# Designing a nanobody against ribonuclease Z

Target, ribonuclease Z: MNKILLQFLGSGDAFGSGNRLQSCIYVKTDSHKFLIDCGATSMVGLSQHQVQANEIENILISNLHGDHFGGVPYFIIDAQLNQKRKSPLMIAGPEGITESFHKLMEATFPGSSKIKTSFTLEIKEMEIGARYRFGDVDVLPWPVIHAPGDPHHALRIECGGKVIAYTGDTEWTENLIPFAALSDLLIIESYFYQKTVRYHLDFKTIEANAAHLQTKKLVLNHMSADMLRNLDGIAFEYSEDGRIFEL

Starting nanobody, numbered sequentially along its chain: QVQLQESGGGLVQPGGSLRLSCAASGDTLKNYVPGWYRQAPGHQRELVAVKYSEDSEAYTESVKGRFTISRDNARKMVYLQMNSLKPEDTAVYYCNAVELRPDKDSNRLADYWGQGTQVTVSS

All structures and effects on binding described here are computed, not measured.

## Step 1: A58D + V98L + E99Y + N107Y

If we introduce A58D + V98L + E99Y + N107Y, we see much looser predicted binding. In the starting binder, A58 in CDR2 rests on target L182. In CDR3, V98 meets target W142 and N175, E99 grazes target P143, and N107 hydrogen-bonds to the backbone of target H146. Placing a charge beside a leucine may be costly, but the variant has no reliable pose, and no single change can be blamed.

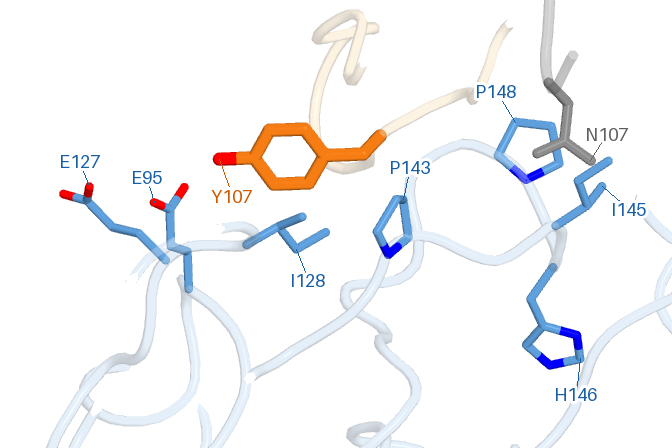
N107Y overlaid on the earlier pose near target H146 and P148, with the old side chain gray, the new one orange and target residues blue. Only one of the repeated predictions is pictured each time, with dashes for its possible hydrogen bonds; the text counts only contacts that most of the models share.

## Step 2: A58L + P102I

In the A58L + P102I variant, the modelled bond with the target is far weaker than in the running best, still the starting design. Leucine may crowd target L182, or removing the proline that lies against target P143 may loosen CDR3. The pose is too uncertain to tell.

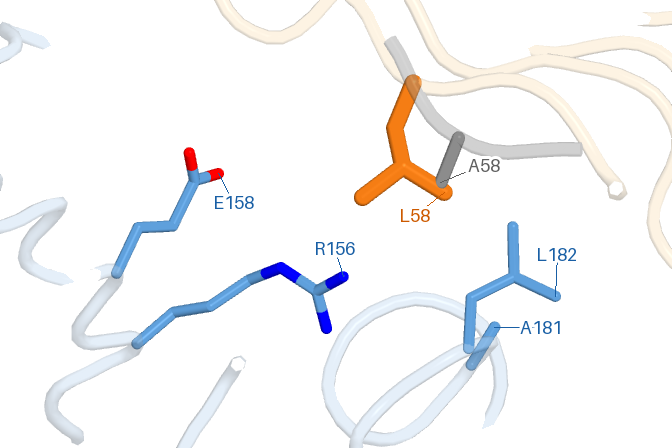
A58L amid target R156, E158, A181 and L182.

## Step 3: S53A + S56E + A58I + R101M

The predicted effect of S53A + S56E + A58I + R101M on binding is unfavorable. Binder S56 hydrogen-bonds to target E158; its replacement forms a salt bridge with target R131 but brings a like charge close to E158. I58 shifts from target L182 to W142 and R156, while framework L47 loses its hold on target A181 and Q214. Positions 53 and 101 make little contact before or after. Repulsion and displaced packing plausibly outweigh the new bridge.

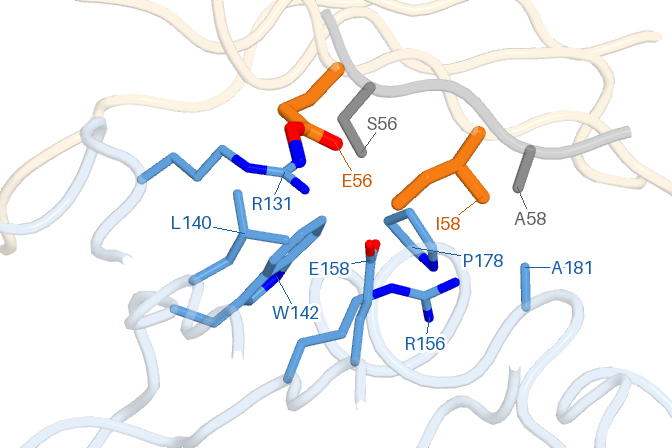
A58I and S56E with target R131, W142, R156 and E158.

## Step 4: Y52Q + S53Y

Predicted engagement of the target wanes with Y52Q + S53Y. Binder Y52, in CDR2, lies against target L140, W142 and R156 and hydrogen-bonds to R156 and the P178 backbone. Glutamine probably cannot replace that broad ring, though added bulk at 53, near target R131, may also matter. No dependable pose emerges.

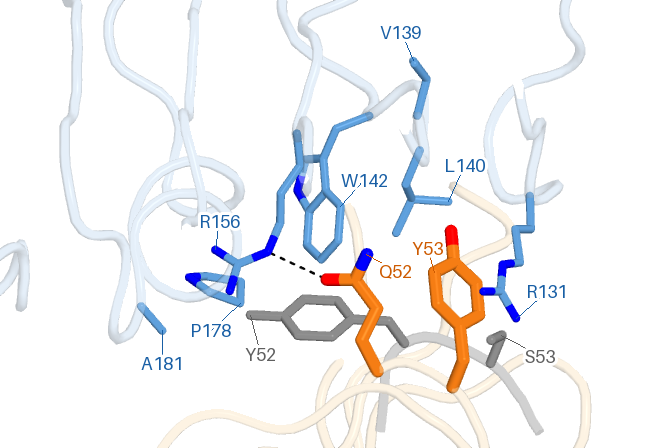
Y52Q and S53Y near target R131, L140, W142 and R156.

## Step 5: A58V + N96Q + L100F + L109F

If we introduce A58V + N96Q + L100F + L109F, the prediction is tighter binding. In CDR3, L100 touches only target G129, whereas F100 also reaches I128, W142 and P143. F109 keeps the leucine's contacts with target P143, V144, I145 and N175 and adds T173. V58 stays on target L182, and Q96 newly brushes target P178.

Although binder N107 loses its contacts, the larger rings seem to cover this mostly nonpolar surface better. No change is isolated, and all four pass into the running best.

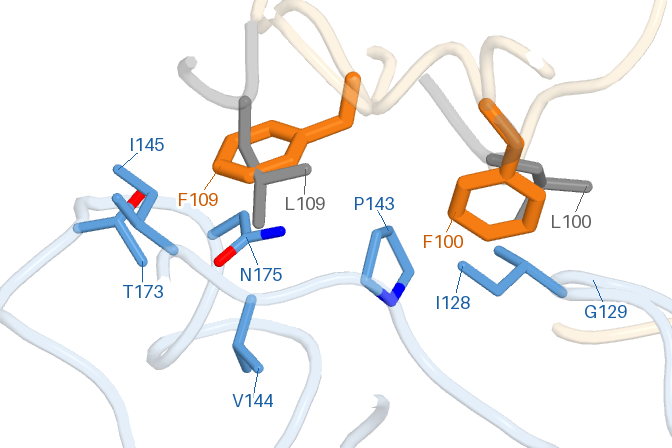
L100F and L109F with target I128, G129, P143, I145 and T173, the old binder overlaid on the new pose.

## Step 6: V98I + R108G

In the V98I + R108G variant, the computed bond is much weaker than in the running best. I98 keeps target W142 and N175 and adds P178. Glycine at 108, however, gives up the arginine's hydrogen bond to target H152, and neighboring binder F109 loses target T173. A more flexible CDR3 may be responsible.

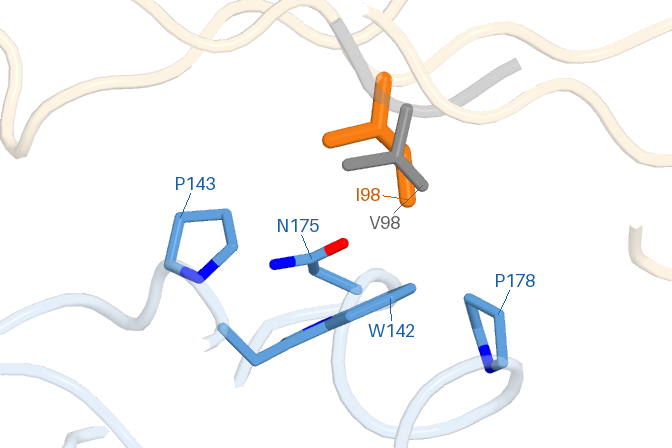
V98I among target W142, P143, N175 and P178.

## Step 7: S53D

The predicted effect of S53D on binding is favorable. In the running best, S53 hydrogen-bonds to target R131; aspartate packs against that arginine and forms a salt bridge. Because this change stands alone, complementary charge is a persuasive explanation. D53 is carried forward.

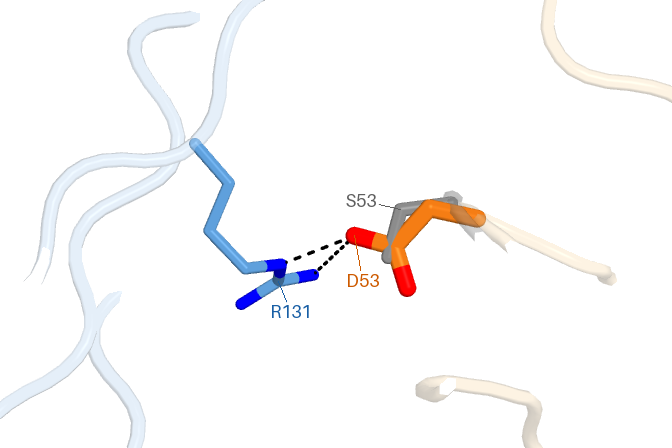
S53D beside target R131.

## Step 8: R101P + K104R

Modelled engagement of the target falls sharply with R101P + K104R. Neither original CDR3 residue touches the target steadily, so contacts do not explain the loss, and the variant's pose is unreliable. Proline restricts the backbone and might distort the loop next to binder F100.

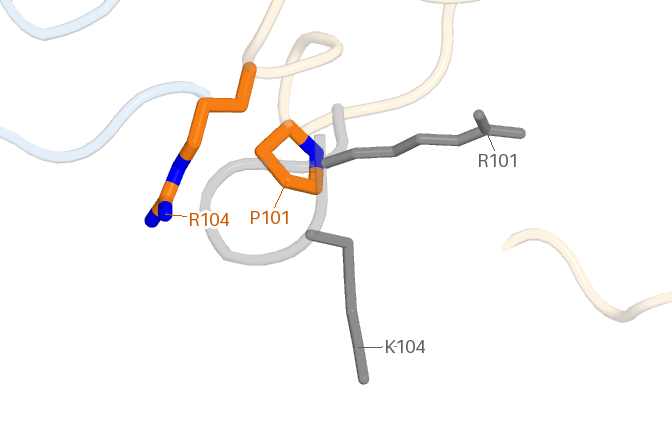
R101P and K104R overlaid on the earlier pose, with no target residue near enough to draw.

## Step 9: V33I + Y59A + R108T + F109L

If we introduce V33I + Y59A + R108T + F109L, expected binding becomes much looser. Position 33 in CDR1 still meets target W142, and position 59 still skims target L182. T108 forfeits the arginine's hydrogen bonds to target H152, L109 falls short of target N175, and binder Y52 loses its hydrogen bond to target R156. The CDR3 losses are plausible causes, echoing step 6.

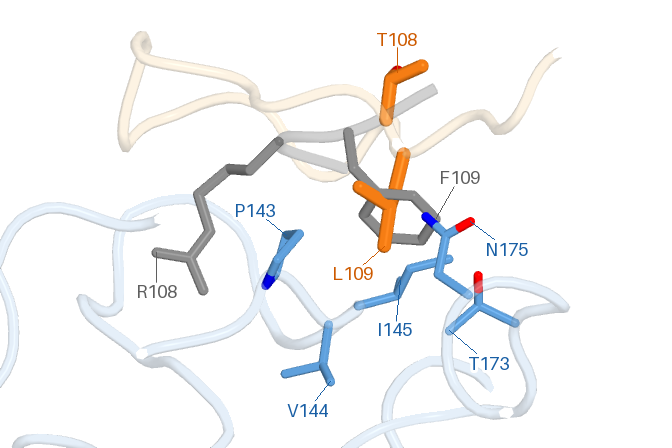
F109L and R108T near target P143, I145, T173 and N175, the old binder overlaid on the new pose.

## Step 10: Q96S

In the Q96S variant, the predicted bond is far weaker than in the running best. Serine gives up only a marginal contact with target P178. Elsewhere, binder N107 regains its hydrogen bond to target H146, while binder Y52 loses its bond to target R156. These shifts hardly explain so large a drop; glutamine may help support CDR3.

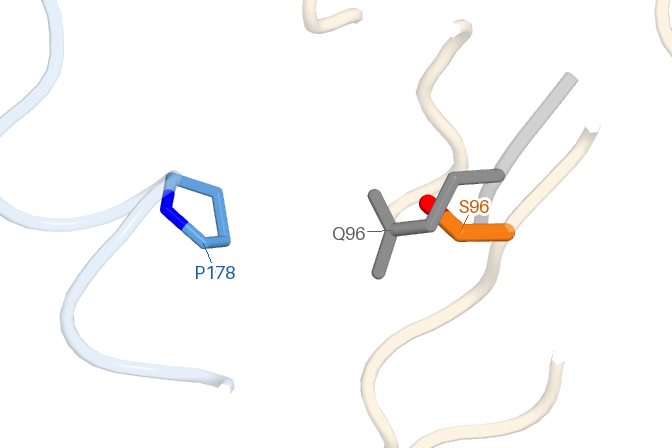
Q96S near target P178.

## Step 11: V98I + D103S

The computed effect of V98I + D103S on binding is favorable. I98 again adds target P178. D103 has no steady contact, whereas S103 packs against target E95 and hydrogen-bonds to it, perhaps because like charges no longer repel. In the framework, Q44 gains a hydrogen bond to target H212, and L47 reaches target I177 and P178.

Both changes join the running best. Since I98 is compatible with a gain, R108G becomes the likelier culprit in step 6.

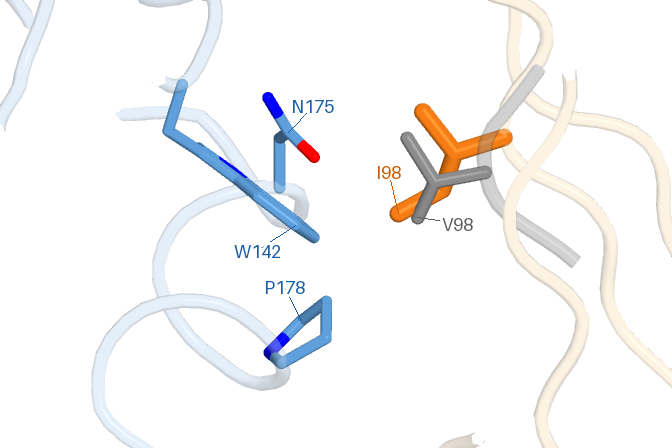
V98I against target W142, N175 and P178.

## Step 12: S103A

Predicted engagement persists essentially unchanged with S103A. Alanine still touches target E95 but cannot form the serine's hydrogen bond, so that bond appears dispensable. Any benefit at this position in step 11 more likely comes from removing the negative charge. The running best retains S103.

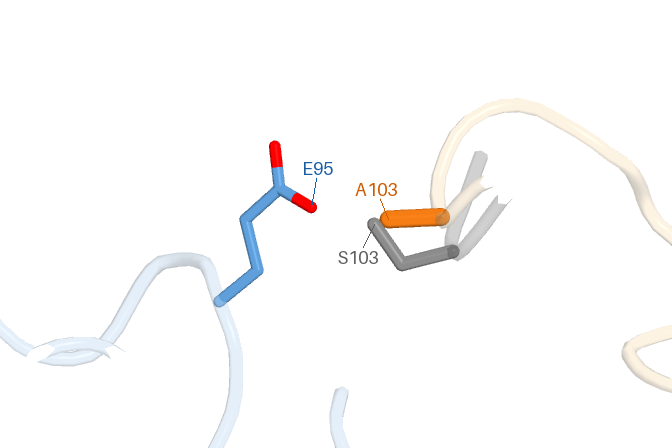
S103A beside target E95.

## Step 13: Y52W + F109S

If we introduce Y52W + F109S, the model gives much looser binding and no trustworthy pose. Tryptophan lacks the tyrosine's hydroxyl and may be too bulky beside target L140, W142 and R156. Serine removes the ring covering target P143, V144 and I145. Either could suffice.

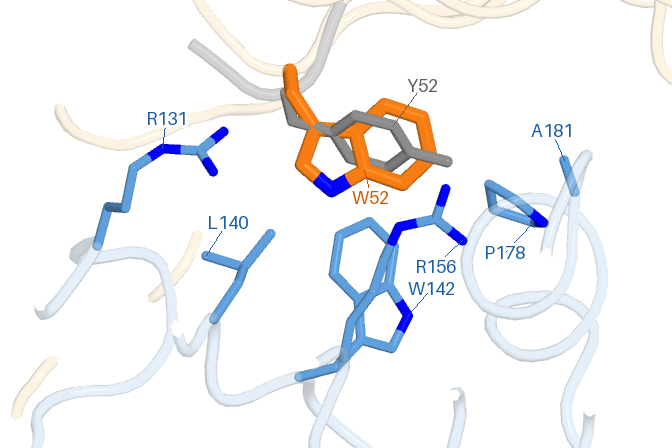
Y52W amid target L140, W142, R156 and P178.

## Step 14: Y52S + D53K + S103R + F109I

In the Y52S + D53K + S103R + F109I variant, the predicted bond is far weaker than in the running best. Two aromatic rings disappear, and lysine replaces the salt-bridge partner of target R131 with a like charge. R103 could in principle pair with target E95, but without a credible pose the effects cannot be separated.

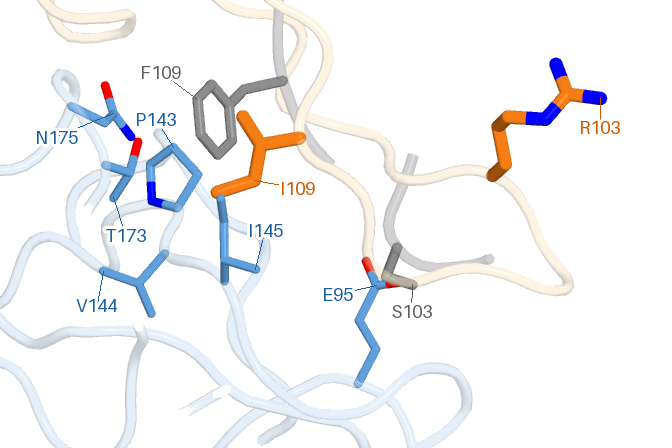
F109I and S103R with target E95, P143, V144 and I145.

## What the target wants

The best design is that of step 11, carrying S53D + A58V + N96Q + V98I + L100F + D103S + L109F. It has a confidently modelled interface and far better predicted binding than the start.

Final sequence: QVQLQESGGGLVQPGGSLRLSCAASGDTLKNYVPGWYRQAPGHQRELVAVKYDEDSEVYTESVKGRFTISRDNARKMVYLQMNSLKPEDTAVYYCQAIEFRPSKDSNRFADYWGQGTQVTVSS

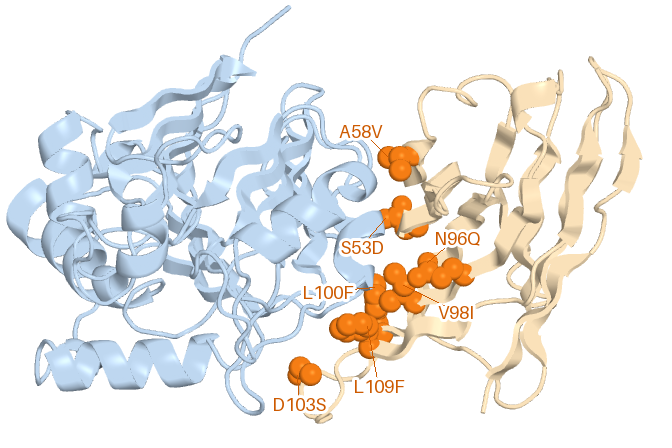
The final complex, with the target pale blue, the binder pale orange and changed side chains as orange spheres.

The predictions favor nonpolar and aromatic coverage around target W142 and P143, supplied by binder V33, Y52, I98, F100 and F109, with framework L47 against target I177, P178 and A181. Binder V58 sits on target L182; larger or charged residues there appear only in variants that fare worse. Single changes give the firmest preferences: aspartate over serine at binder position 53, facing target R131, and glutamine over serine at 96. At 103, a small neutral side chain suffices beside target E95.

On weaker evidence from combined changes, the predictions disfavor replacing binder Y52, shrinking F109, removing R108, adding or removing CDR3 prolines, and placing like charges near target R131, E158 or E95.